Side chains at the interface of an SdpR minibinder

The target was the transcriptional repressor SdpR, or possibly one domain of it. Its site was mostly helical, joining a stretch of polar and hydrophobic residues near the N terminus to a leucine-rich stretch near the C terminus.

Target sequence: MQYKVKMNDVFKAMNDPVRREILKLLRQGDMTAGEISARFDMTAPSISHHLDKLKRAGLVTTIKKGQFVLYSINTTIINDLLEYILTLKK

Starting minibinder, 86 residues: PSEADLEEIKRELVEEAAAATDDPLLKRFARQGARRYGEILEGQAHNDGMPLEELLELKDGFVSSVAHFFDNEEDREFDKEFMRQQ

This is the structural model for those sequences.
């Protein structure tokens, strides 16, 4: 049940085309919120809101690098999500 | 949510997840996963009093996740359009 509740949050976070695109960008390397925002025609606060949703769902993690926060894709959760979809463990 | 609402969500899950890919093998896996997730959502709706809006959001999230990972044409077109707007 804890496992399935966690996956519900992941599914909710995946249910947005901007958040899915953010994940694709982060597959290529870690980025600051500013770097991510520069790739979208959206405000920095709007992008930060999406990043927060991804972080709360566990899909990204943060690393403090000096004064900046780098966002990194959580490959463990991404692999768990794919395995869940393909096999759907009880 | 009514039992009719739950049956509709379960039906939509299977149909929409399978529609996310043209590959017959992936369609079969998508249907299997969608059927099982539909049972999980039904149990959660009964046990937790989950509102219909949340059930629909979870259905859409599952389908979107399937589409994302099965690399369908729609996902590629969205990426191209999004990049053009940058």
């Amino acid at each position: 049940m804890q496992y399935k509740v966690k996956m519900n949050d992941v599914f909710k976070a995946m249910n947005d085309p901007v958040r899915r695109e953010i994940l694709k960008l982060l597959r290529q390397g870690d980025m600051t919120a500013g770097e991510i925002s520069a790739r979208f025609d959206m405000t920095a606060p709007s992008i930060s809101h999406h990043l927060d949703k991804l972080k709360r769902a566990g899909l990204v993690t943060t690393i403090k690098k000096g004064q900046f926060v780098l966002y990194s894709i959580n490959t463990t959760i991404i692999n768990d999500l794919l395995e869940y979809i393909l096999t759907l463990k009880k | 949510p009514s039992e009719a609402d739950l049956e509709e969500i379960k039906r939509e899950l299977v149909e929409e997840a399978a529609a996310a890919t043209d590959d017959p093998l992936l369609k079969r896996f998508a249907r299997q996963g969608a059927r099982r997730y539909g049972e999980i959502l039904e149990g959660q709706a009964h046990n937790d009093g989950m509102p219909l809006e949340e059930l629909l959001e979870l259905k859409d999230g599952f389908v979107s996740s399937v589409a994302h990972f099965f690399d369908n044409e729609e996902d590629r077109e969205f990426d191209k359009e999004f990049m053009r707007q940058q």

The binder's third helix made most of the starting contacts, reaching target F11, K12 and M14 in the first stretch and L82, I85 and L86 in the second, with support from its second helix. All structures were computed, and every statement about binding came from a prediction rather than a measurement. Each step tested a binder edit against the baseline, the best design up to that point.

Carrying G to V at position 33, the binder was predicted to bind worse than the baseline. Binder G33, in the second helix, had only grazed target I85, and the valine variant could not be placed reliably. A branched side chain may have lacked room there. Glycine stayed.

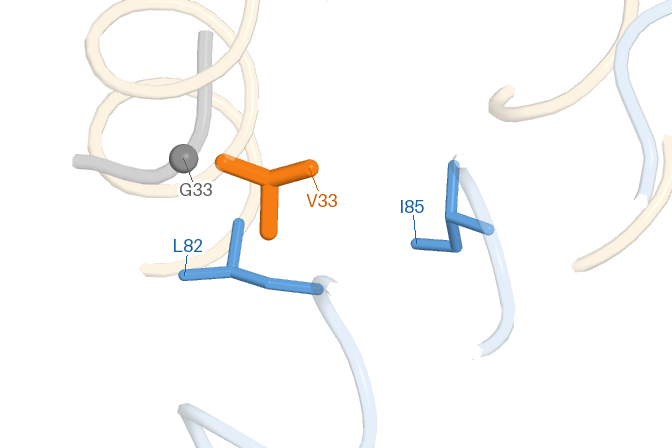
G to V at position 33 near target L82 and I85, with the old binder laid onto the new pose, the old side chain gray, the new one orange and target residues blue. Each close-up shows one of several predicted models, with close polar atoms joined by dashes; the text follows the consensus of the predictions, so the two can differ.

With D to I at position 79, the baseline was far outperformed in predicted binding. The aspartate, in the fourth helix, had no steady partner, whereas isoleucine packed against target L82, a nonpolar surface that probably suited it better than a charge. Elsewhere, binder F29 reached target I85, binder S64 moved its hydrogen bond from target N15 to R20, and binder H68 left target R20 and K24. This design became the baseline.

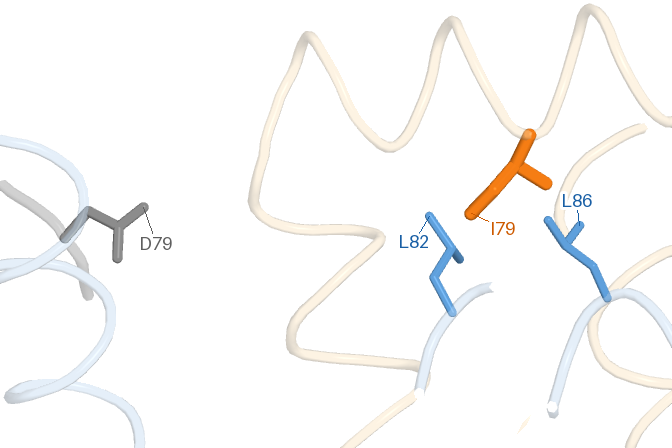
D to I at position 79 near target L82 and L86, with the old binder overlaid on the new pose.

Computationally, the binder carrying Y to V at position 37 bound far less favorably than the baseline. From the second helix, tyrosine had hydrogen-bonded to target N8 and rested against F11, Y84 and L88. Valine kept none of these contacts, presumably being too short to bridge the two stretches, and binder R36, V66 and F78 also lost packing. Tyrosine was retained.

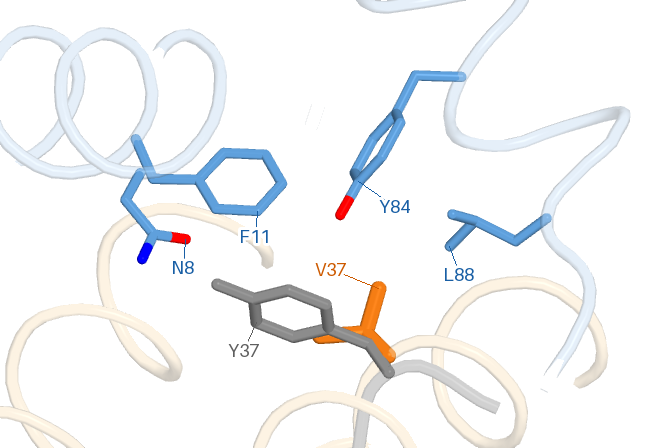
Y to V at position 37, with target N8, F11, Y84 and L88.

In the predictions, V to R at position 66 appeared to compromise binding severely. Binder V66, in the third helix, had lain against target I85, and with arginine no dependable arrangement emerged. A long, charged side chain probably fitted poorly beside that hydrophobic residue. The edit was dropped.

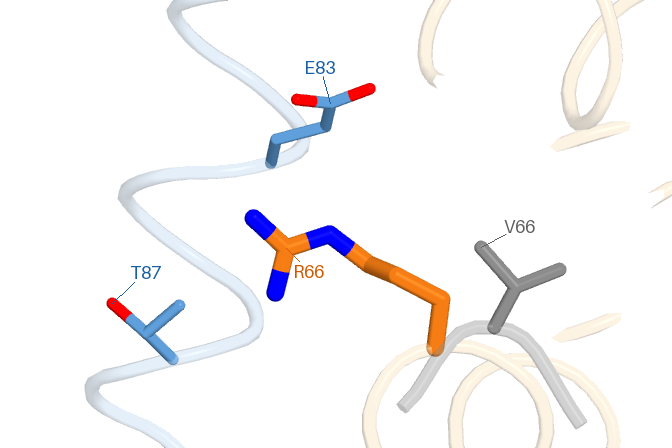
V to R at position 66, with target E83 and T87 and the old binder overlaid on the new pose.

Predicted affinity following F to L at position 82 stayed near that of the baseline. Both side chains reached target L86 from the fourth helix, suggesting that this contact did not require a ring. Binder R36 lost target K90 and binder F78 lost target L86, at little apparent cost. The baseline kept phenylalanine.

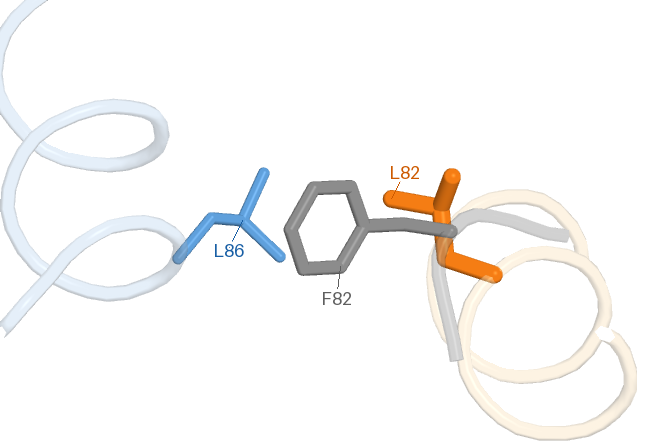
F to L at position 82, with target L86.

Applied to this binder, F to D at position 69 was predicted to be highly detrimental. In the third helix, the ring had covered target L81, L82 and I85, while the aspartate variant had no trustworthy placement. Burying a carboxylate among these residues would probably strip away its water without supplying a partner. The edit was set aside.

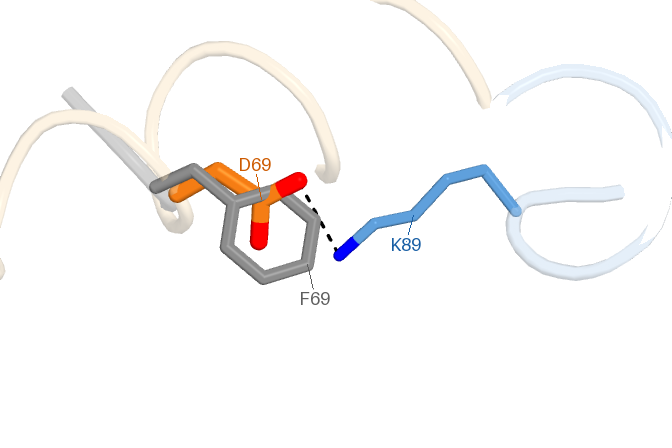
F to D at position 69, with target K89 and the old binder overlaid on the new pose.

Carrying G to W at position 61, the binder was expected to bind far worse than the baseline. Glycine in the third helix had lightly brushed target F11, M14 and N15. With tryptophan the binder's position became uncertain, perhaps because the bulky ring kept the helix from approaching closely. Glycine remained.

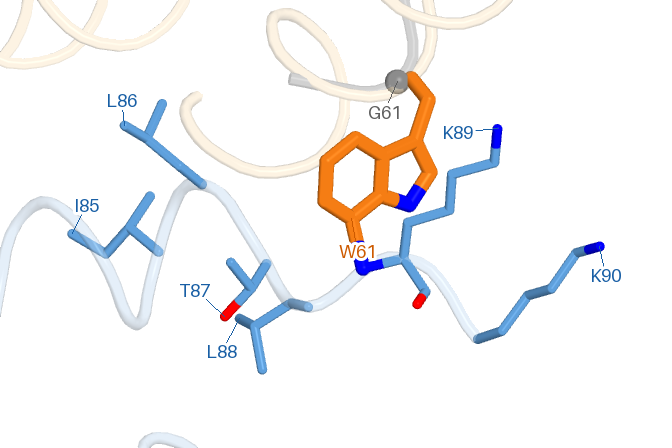
G to W at position 61, with target I85 through K90 and the old binder overlaid on the new pose.

With F to L at position 69, the baseline was roughly matched in predicted binding. Leucine held target L82 but gave up L81 and I85, and binder V66 also lost target I85. Set beside the aspartate result, this suggested that hydrophobic character mattered more here than the ring itself. The edit was not carried forward.

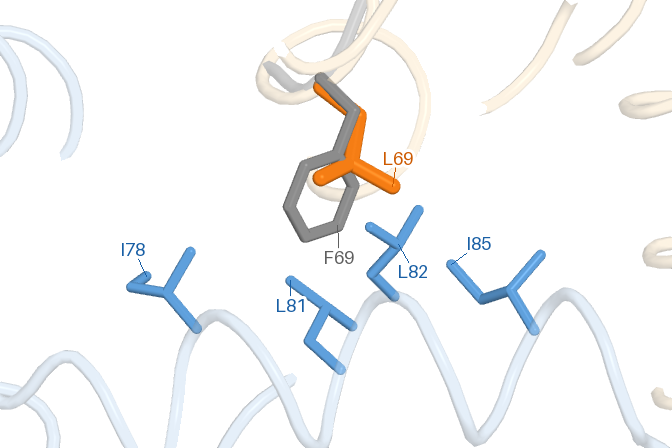
F to L at position 69, with target I78, L81, L82 and I85.

Computationally, the binder carrying F to R at position 62 compared very unfavorably with the baseline. This third-helix phenylalanine had nestled among target F11, I85 and L88, where the two stretches met. Arginine yielded no reliable complex, plausibly because it put a charge into a hydrophobic cluster. Phenylalanine stayed.

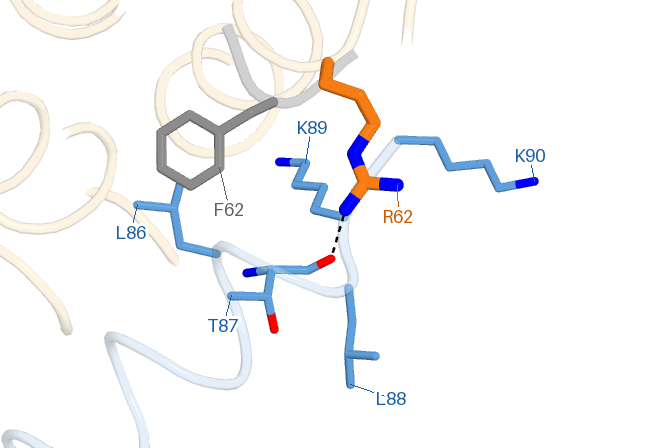
F to R at position 62, with target L86 through K90 and the old binder overlaid on the new pose.

In the predictions, S to G at position 64 appeared to boost binding greatly. Serine, in the third helix, had packed against target R20 and hydrogen-bonded to it, whereas glycine only skimmed target M14 and R20. Binder H68 gained a hydrogen bond to target R27, and binder E57 lost target K12. Removing the side chain may have let the helix settle differently, though the contacts did not fully explain so large a gain. This became the baseline, with binder I79 retained.

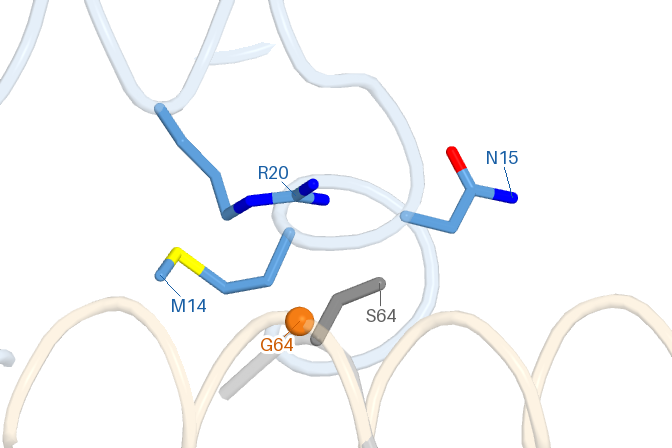
S to G at position 64, with target M14, N15 and R20.

Modelled affinity following F to S at position 82 was about that of the new baseline. Packing against target L86 gave way to a hydrogen bond with target K89, which binder F29 now also touched, while binder H68 lost its bond to target R27. These changes may have offset one another. The baseline stood.

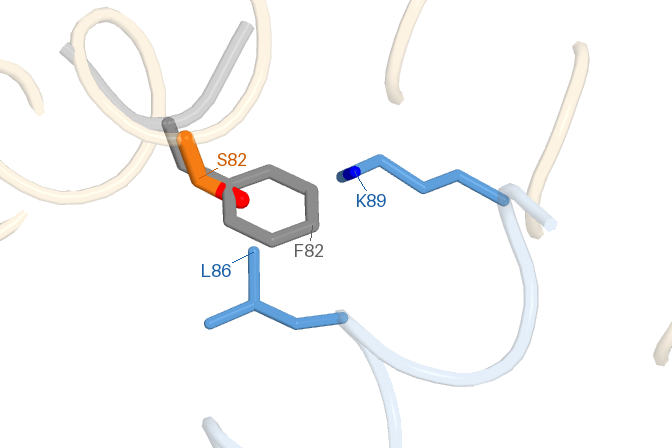
F to S at position 82, with target L86 and K89.

Applied to the baseline, N to D at position 72 was predicted to be neutral. This loop asparagine had scarcely reached target R27, whereas aspartate packed against it and formed a salt bridge. Binder R36 also gained a hydrogen bond to the backbone of target L88. However, binder H68 lost its bond to target R27, so that arginine may simply have traded partners. Asparagine was kept.

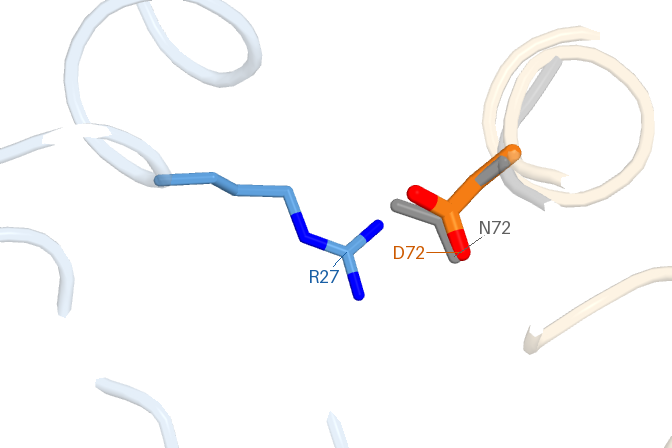
N to D at position 72, with target R27.

Carrying F to L at position 29, the binder was predicted to bind much like the baseline. The second-helix ring had touched target I85 and L86, and leucine retained only L86. Binder I79 gained contact with target L86, possibly compensating. The edit was not adopted.

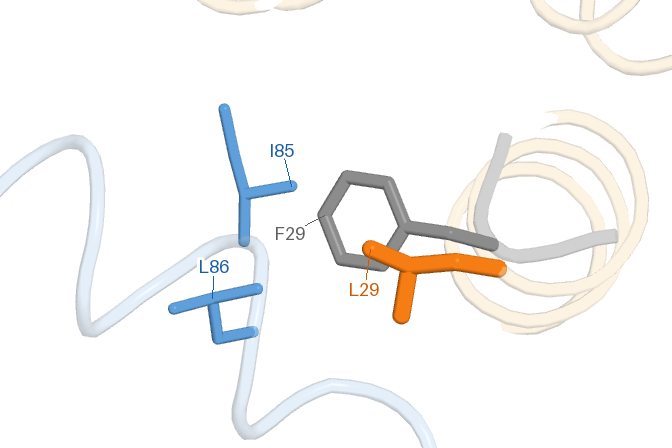
F to L at position 29, with target I85 and L86.

With F to I at position 29, the baseline was again about matched in computed binding. Isoleucine lost target I85 and made only glancing contact with target L86, which gained binder I79 as a partner and lost binder F78. Close packing from position 29 therefore seemed dispensable, although phenylalanine stayed.

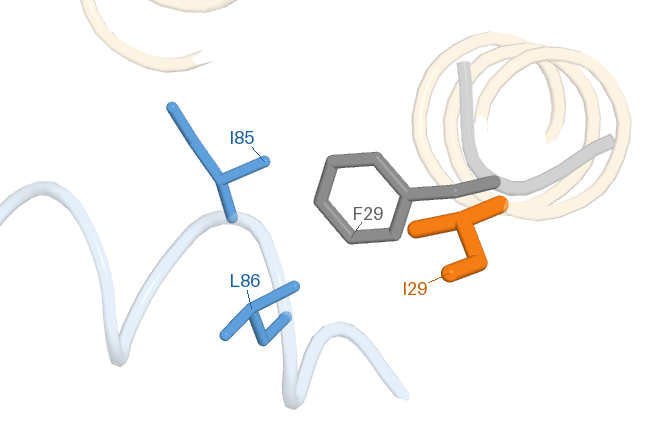
F to I at position 29, with target I85 and L86.

Computationally, the binder carrying F to M at position 82 bound comparably to the baseline. Flexible, nonpolar methionine preserved the contact with target L86, and binder F29 picked up target K89. Since leucine and serine had also been tolerated, this position probably lay at a forgiving edge of the interface. The baseline was unchanged.

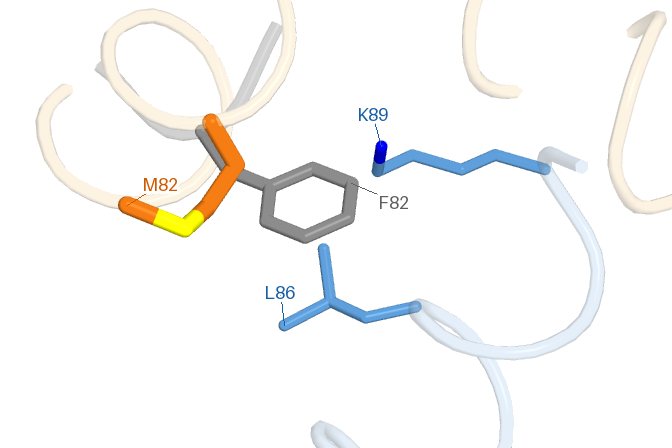
F to M at position 82, with target L86 and K89.

In the predictions, G to M at position 61 appeared to weaken binding sharply. Methionine packed against target F11, K12 and N15, where glycine had made little contact, but binder E54 and L58 both lost target K12, and the salt bridge from E54 went too. As with tryptophan, added bulk seemed to crowd a close approach, and the new contacts did not make up for it. The edit was discarded.

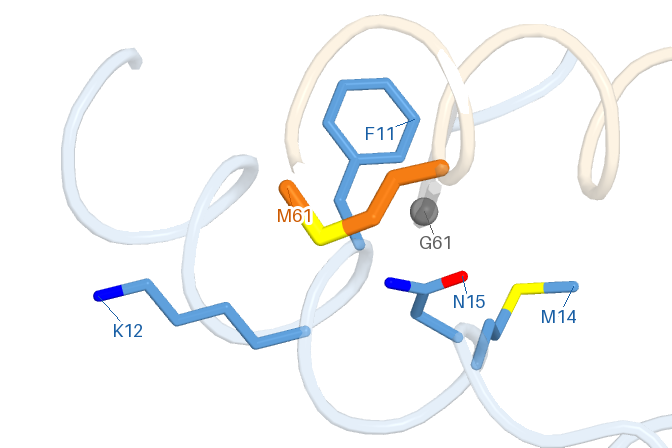
G to M at position 61, with target F11, K12, M14 and N15.

The best design overall combined D to I at position 79 with S to G at position 64. It was predicted to bind far better than the start, with a confidently modelled interface.

Final sequence: PSEADLEEIKRELVEEAAAATDDPLLKRFARQGARRYGEILEGQAHNDGMPLEELLELKDGFVGSVAHFFDNEEDREFIKEFMRQQ

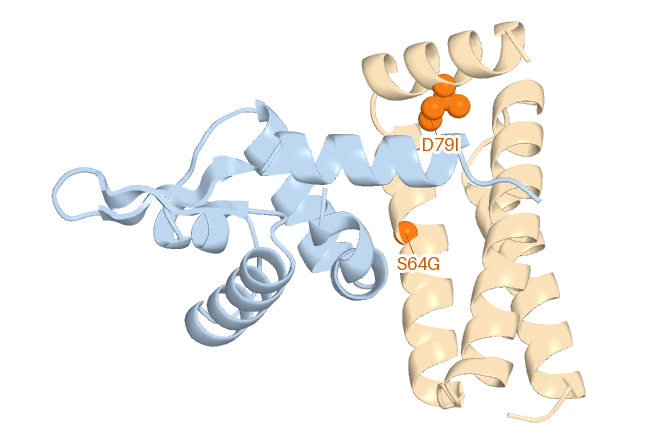
The whole final complex, with the target pale blue, the binder pale orange and side chains that differ from the start as orange spheres.

The predictions favored a hydrophobic binder face spanning both stretches of the site. Its core appeared to be the aromatic Y37 and F62 over target F11 and L88, nonpolar V66, phenylalanine or leucine at position 69, and isoleucine at position 79 against target L82. Around it, binder E54, D71 and D75 formed salt bridges with target K12, K24 and R27 respectively, though none was edited directly, and another bridge from position 72 brought no clear gain.

The predictions also favored glycine at binder positions 33, 61 and 64, and tolerated the alternatives tried at 29 and 82. What they disfavored was charge at positions 62, 66, 69 or 79, a short side chain in place of binder Y37, and added bulk at positions 33 or 61.